# Tuning a minibinder against a Pseudomonas globin-sensor protein

The starting design is a helical minibinder of 94 residues, set against a globin-sensor domain-containing protein from Pseudomonas. Every structure and binding effect described here is a computational prediction, not a measurement.

Target sequence: MMKTISYYRLLPDSMSEEDVVNEFYELLNEVQDFAILKHDFLEALLELSDRQWHTYRQLRQPLKGQIEKILIDWWDGFDLTFAEGSIVVAAHLGLVELFDFISSRKTTDLSPEVAVEIKKSIAELSDNIADPYNGMSVQRT

Starting design: SGPWEMALDYAKERFFERASKLLSEEEARDLVERVTRWAEEHFREGLSREEIEEIAQEFLEEYEARLSPEDARKLFNAIKRAIHSALFYLKYIQ

Modelled complex:
Amino acid sequence: MMKTISYYRLLPDSMSEEDVVNEFYELLNEVQDFAILKHDFLEALLELSDRQWHTYRQLRQPLKGQIEKILIDWWDGFDLTFAEGSIVVAAHLGLVELFDFISSRKTTDLSPEVAVEIKKSIAELSDNIADPYNGMSVQRT
Amino acid sequence: SGPWEMALDYAKERFFERASKLLSEEEARDLVERVTRWAEEHFREGLSREEIEEIAQEFLEEYEARLSPEDARKLFNAIKRAIHSALFYLKYIQ
Repeated sequence: MMKTISYYRLLPDSMSEEDVVNEFYELLNEVQDFAILKHDFLEALLELSDRQWHTYRQLRQPLKGQIEKILIDWWDGFDLTFAEGSIVVAAHLGLVELFDFISSRKTTDLSPEVAVEIKKSIAELSDNIADPYNGMSVQRT
Repeated sequence: SGPWEMALDYAKERFFERASKLLSEEEARDLVERVTRWAEEHFREGLSREEIEEIAQEFLEEYEARLSPEDARKLFNAIKRAIHSALFYLKYIQ
């Protein structure tokens, strides 16, 4: 892993959209190079997705879809930590295809604790997953 | 114990770390607690970005005179970020 988890934790609180997007692409290059482990990737994504949310803009394609593909490819229905983190990332970034994939998992392919978490997430997010800012008013004087 | 509670706890820890570089540990702990309590009371209100910035400025006022302009700006951004994160996570904890 060329960058450590500490690197992502120490990124500025306020970043331009361009700088956040560049960090996402550099992270994806580490995946392509087999230079990062599954849970380290998730932790880095959590840091970057939080910073992206604070730009008040969603990621554009193809980056959004590339992130979704990796998370779907690495999905394990018995890995609660990965499931929980993936749901949080999906909520920050509006990852509709990832959320649809997670929501469609058969309970026989899930541990009990992952199944419970998915059920809660469907109840909490399914109406609004596409808009990470759905809870904020657009304008108040 | 859910993922949103863990995310909130992490956001509070990060806020404490940032605030304690600019304030005493006692002041930082008190600020984190007050911001968290405020967010627990207000997360259902659908506040705008501008309203959140006004709230962050109100929290900053107690400390602003004792900080350099640069440090005051750092503390303001830390407070604003903490409010945003808490409001985001709290709506999914229930």

The binder meets the target mainly through helices 1 and 4. On helix 1, Trp4 rests against the target's Val88 and Ala91, while Arg14 and Arg18 face a charged region around the target's Arg9 and Asp13. Helix 4 brings Arg81 to the target's Asp13 and Asp50, and lays His84, Phe88, Tyr89 and Tyr92 across a target surface that includes Trp53, His92 and Leu125. The binder loop preceding helix 3 reaches the target's Ser137.

## 1. L47Q and A78I

The variant combining L47Q and A78I ranks about level with the starting design. In the binder's loop, Leu47 only grazes the target's Met136 and Ser137, and the polar glutamine sits just as lightly by Gly135 and Met136. On helix 4, isoleucine loses Ala78's faint contact with the target's Asp13. Neither substitution is kept.

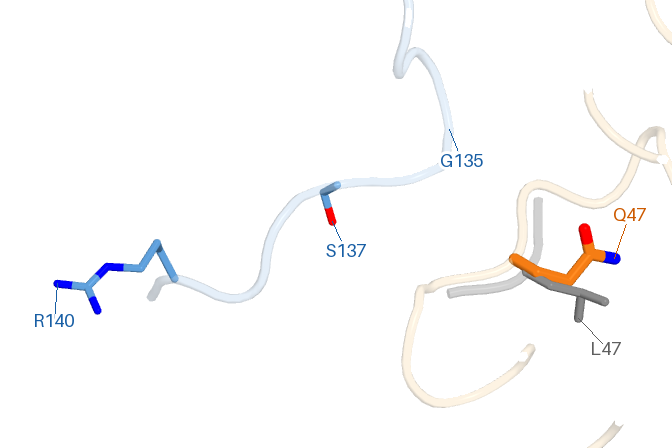
L47Q near the target's Gly135, Ser137 and Arg140, with the old side chain in gray, the new one in orange and target residues in blue. Here and below, any dashes link polar atoms that lie close in one sampled model; the text counts only contacts that most of the models share.

## 2. E51D

E51D leaves predicted binding essentially unchanged. Glu51, on helix 3, just reaches the target's Ser137, whereas aspartate, with the same charge on a shorter side chain, finds no lasting partner. The binder's Ile52 settles against the target's Met136 without evident benefit, and the starting design stays.

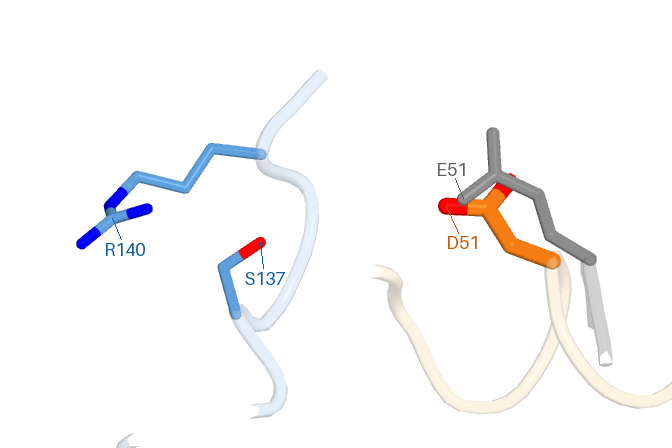
E51D beside the target's Ser137 and Arg140.

## 3. L47M and K91R

Together, L47M and K91R outperform the starting design in silico by a wide margin. Both are conservative: flexible methionine keeps the loop position hydrophobic, and arginine keeps the positive charge on helix 4. Like the residues they replace, they only brush the target loop around Gly135 and Met136.

Elsewhere, the binder's His84 gains contact with the target's Met136 and its Tyr89 with Trp53, while its Phe88 leaves the target's His92. Helix 4 may be seated better, but neither substitution can be credited alone. Both carry forward in the best design so far.

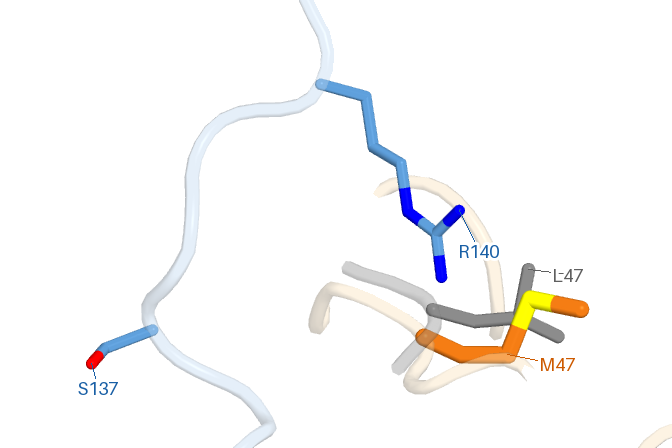
L47M with the target's Ser137 and Arg140.

## 4. R81Y

With R81Y, predicted binding is much weaker. Arg81, on helix 4, forms a salt bridge to the target's Asp50 and hydrogen bonds to its His54 and the backbone of its Asp13. Tyrosine still lies against Asp13 and His54 but makes none of those polar links, and the binder's Arg14 also loses its hydrogen bond to the target's Arg9. These uncompensated losses may explain the drop in this setting. Arg81 stays.

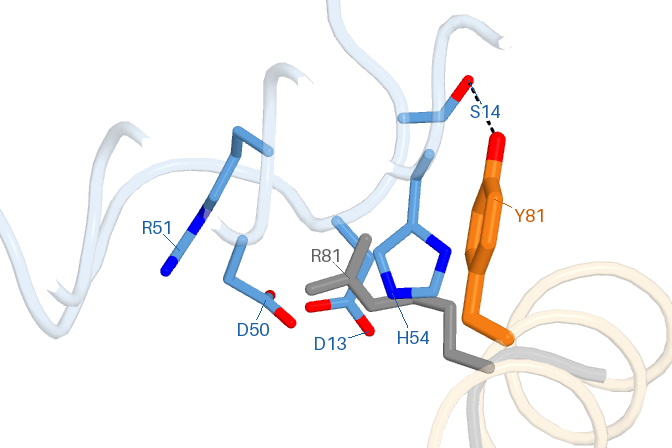
R81Y among the target's Asp13, Ser14, Asp50, Arg51 and His54.

## 5. P3N and G46E

Pairing P3N with G46E ranks far lower than the best design so far. At the start of helix 1, Pro3 nestles against the target's Glu84 and Glu117. Asparagine hydrogen bonds to them, but neighboring Trp4 loses contact with the target's Ala91. In the binder's loop, Glu46 only skims the target, as glycine does. Losing either proline's rigidity or glycine's flexibility could be responsible, and the pair is dropped.

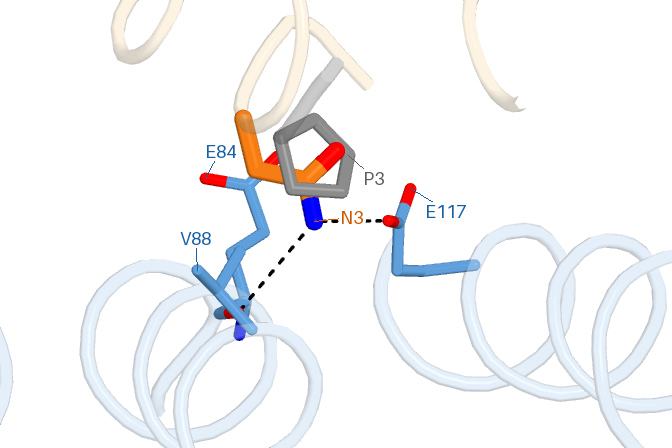
P3N beside the target's Glu84, Val88 and Glu117.

## 6. G46Q

On its own, G46Q underperforms in silico. Where Gly46 hardly engages the target, glutamine hydrogen bonds to the backbone of the target's Asn134 and leans on Gly135. However, the binder's His84 parts from the target's Met136, and its Tyr89 from Trp53. Glycine may allow a loop shape that longer side chains disturb, which would also fit variant 5. It is retained.

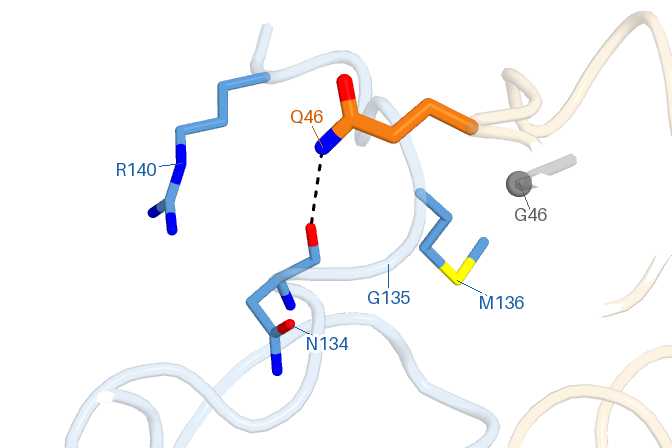
G46Q with the target's Asn134, Gly135, Met136 and Arg140.

## 7. S1T

S1T makes predicted binding much weaker. Ser1, at the binder's N-terminus, has a glancing contact with the target's Glu124, and threonine has no persistent one. A few contacts shift elsewhere, but they do not explain so large a drop. The substitution is discarded.

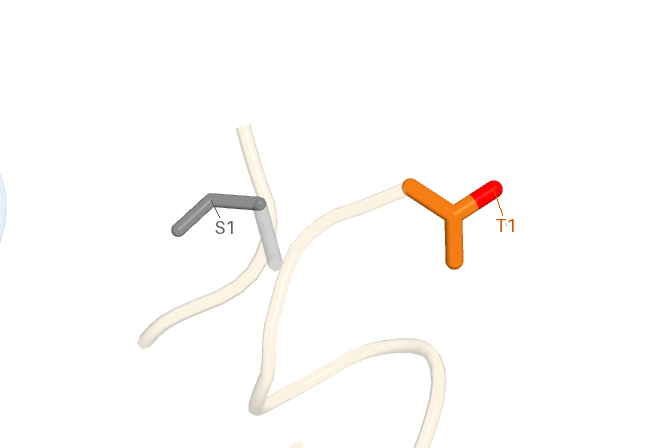
S1T, with the old binder laid onto the new pose and no target residue close enough to draw.

## 8. H84P

The H84P variant ranks far higher than the best design so far. His84, on helix 4, touches the target's Trp53, His54, Tyr56 and Met136, with hydrogen bonds to His54 and Tyr56. Proline keeps only the contact with Trp53. Meanwhile, the binder's Phe88 regains the target's His92, and the backbone of its Ser48 hydrogen bonds to the target's Ser137.

Proline usually disrupts helices, and here it also gives up hydrogen bonds. One possibility is that its compact, nonpolar ring suits Trp53 and lets the surrounding interface settle more comfortably. H84P joins L47M and K91R in the best design so far.

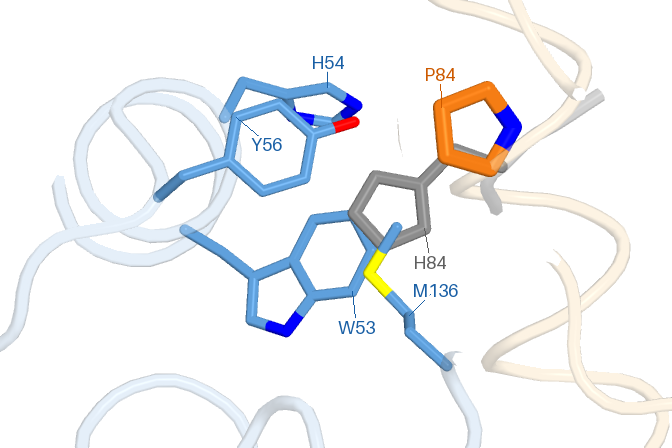
H84P against the target's Trp53, His54, Tyr56 and Met136.

## 9. Y89L and Y92A

Predicted binding weakens when Y89L and Y92A are made together. On helix 4, Tyr89 lies against the target's His92 and hydrogen bonds to it, while Tyr92 covers the target's Glu124 and Leu125. Leucine and alanine keep only marginal contact. Lost aromatic surface and the missing hydrogen bond are likely causes, though each position's share is unknown. Both tyrosines stay.

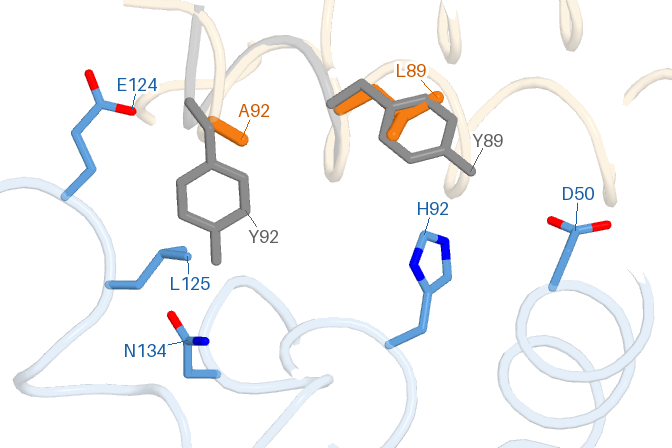
Y89L and Y92A with the target's Asp50, His92, Glu124, Leu125 and Asn134.

## 10. F88W

F88W underperforms heavily in silico. At this helix 4 position, phenylalanine and tryptophan meet the same target residues, Trp53, Ala91 and His92, so the contacts alone give no explanation. The larger indole ring may fit awkwardly in a space suited to a phenyl ring. Phe88 is kept.

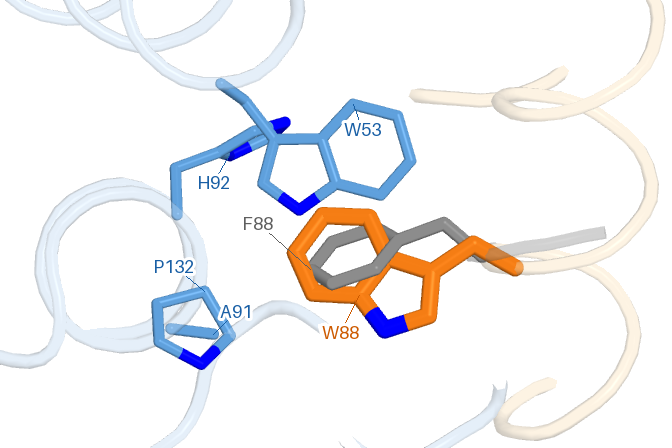
F88W among the target's Trp53, Ala91, His92 and Pro132.

## 11. I52H

I52H makes no appreciable difference to the ranking. Ile52, on helix 3, sits at the fringe of the target's Tyr56 and Met136. Histidine makes fuller contact with Met136, but that appears to add little at the edge of the interface, and it is not adopted.

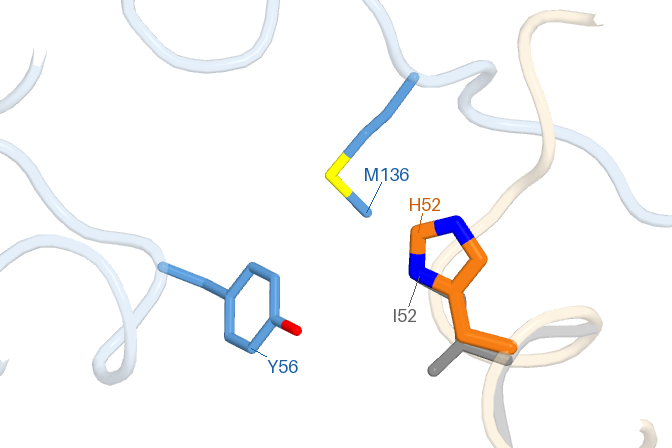
I52H next to the target's Tyr56 and Met136.

## 12. R14L and S85E

The combination of R14L and S85E ranks much lower. Arg14, on helix 1, forms salt bridges with the target's Asp13 and Glu47 and hydrogen bonds to the backbone of its Arg9; leucine loses all of this. On helix 4, Ser85 hydrogen bonds to the target's His54, whereas glutamate puts a negative charge near the target's Asp50. Either change could be a poor match for this acidic patch, and neither is kept.

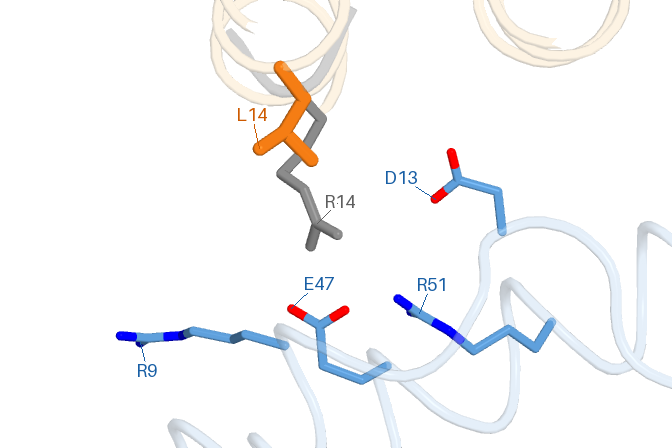
R14L facing the target's Arg9, Asp13, Glu47 and Arg51.

## 13. W4Y and E17W

With W4Y and E17W, predicted binding is far weaker. Both are on helix 1. Trp4 covers the target's nonpolar Val88 and Ala91, but tyrosine lies against Glu124 and Leu125 instead. Glu17 has no stable partner, and tryptophan there only grazes the target's Arg9 and Leu10.

The whole binder shifts, and its loop loses the backbone hydrogen bonds to the target's Ser137. Trp4 may be a hydrophobic anchor, although the added bulk at position 17 could also move the pose. The pair is set aside.

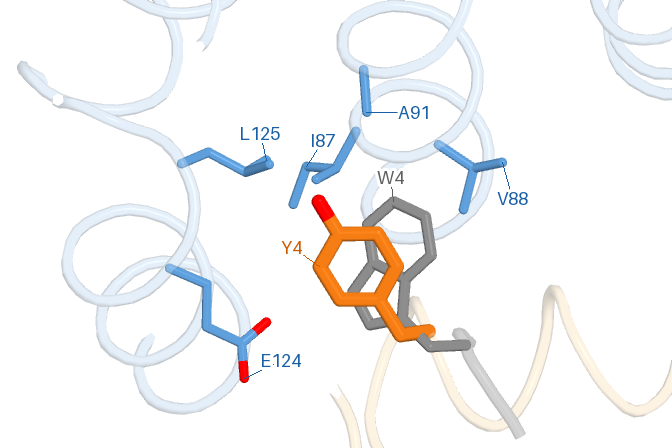
W4Y with the target's Ile87, Val88, Ala91, Glu124 and Leu125.

## 14. R81Y and A82F

R81Y, now paired with A82F, ranks on a par with the best design so far. Tyrosine again gives up the salt bridge, but this time it hydrogen bonds to the target's Asp50 and His54, which may compensate. Next door on helix 4, neither Ala82 nor Phe82 holds a target contact. The contrast with variant 4 could come from Phe82 or from the Pro84 now in the binder. Neither new substitution carries forward.

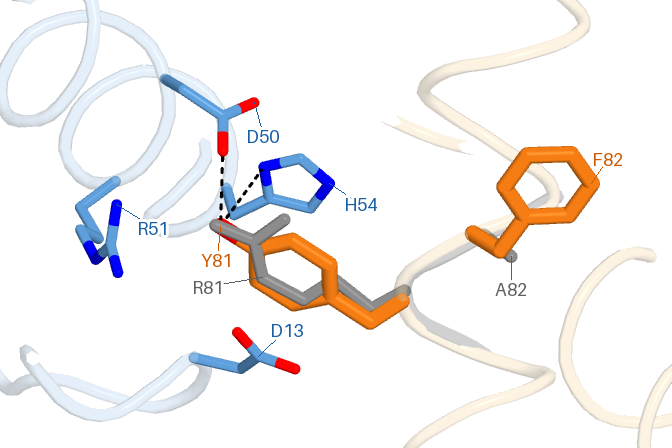
R81Y and A82F near the target's Asp13, Asp50, Arg51 and His54.

## 15. E17M and I52T

Predicted binding holds roughly steady with E17M and I52T. Position 17 on helix 1 makes no lasting contact before or after, and threonine on helix 3 loses only Ile52's light touch on the target's Tyr56 and Met136. The backbone hydrogen bonds from the binder's Met47 and Ser48 to the target's Ser137 also disappear, suggesting that they are dispensable. The best design so far is unchanged.

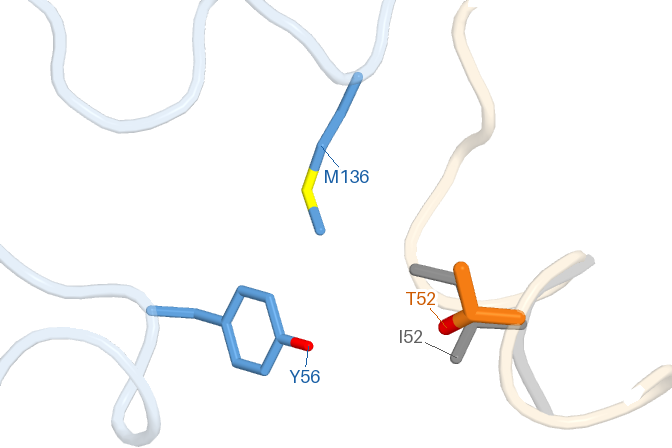
I52T beside the target's Tyr56 and Met136.

## 16. R81T

R81T performs about as well in silico as the best design so far. Threonine loses the salt bridge to the target's Asp50, yet stays against Asp13 and His54 and preserves the hydrogen bond from its own backbone to His54. It also removes a positive charge near the target's Arg51, which may offset the loss. With Pro84 present, the binder seems not to need arginine here, though with no gain from replacing it, Arg81 remains.

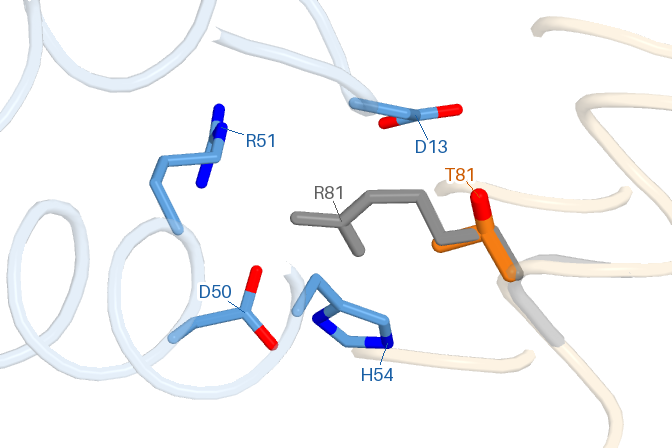
R81T among the target's Asp13, Asp50, Arg51 and His54.

## The resulting design

The best design overall is variant 8, which carries L47M, H84P and K91R. It ranks far higher than the starting design, and its interface is predicted with confidence.

Final sequence: SGPWEMALDYAKERFFERASKLLSEEEARDLVERVTRWAEEHFREGMSREEIEEIAQEFLEEYEARLSPEDARKLFNAIKRAIPSALFYLRYIQ

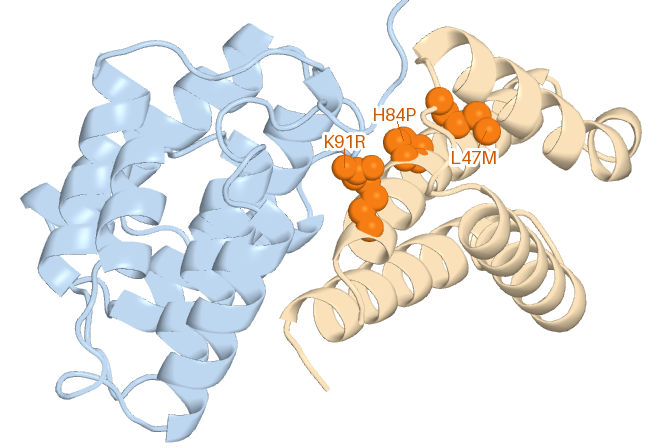
The final complex, with the target in pale blue, the binder in pale orange and the side chains that differ from the start as orange spheres.

## What this target wants from a binder

On helix 4, the predictions favor a close nonpolar fit: compact Pro84 against the target's Trp53, and Phe88 among its Trp53, Ala91 and His92. They also favor keeping the binder's aromatic pair, Tyr89 and Tyr92. Arg91 and the loop's Met47 are favored together, though their separate roles are unresolved.

On helix 1, the preferred designs keep Pro3 by the target's Glu84 and Glu117, bulky Trp4 over its Val88 and Ala91, and positive Arg14 at its Asp13 and Glu47. Small, polar Ser85 on helix 4 serves the target's His54. The evidence for each of these comes from paired substitutions. Binder positions 51 and 52 tolerate the changes tried, as does position 81 in designs carrying Pro84.

The predictions argue against tryptophan at binder position 88, long side chains in place of Gly46 and, for unclear reasons, threonine at position 1. More tentatively, they disfavor shrinking the interface aromatics, removing the charge of Arg14 or placing an acidic side chain near the target's Asp50.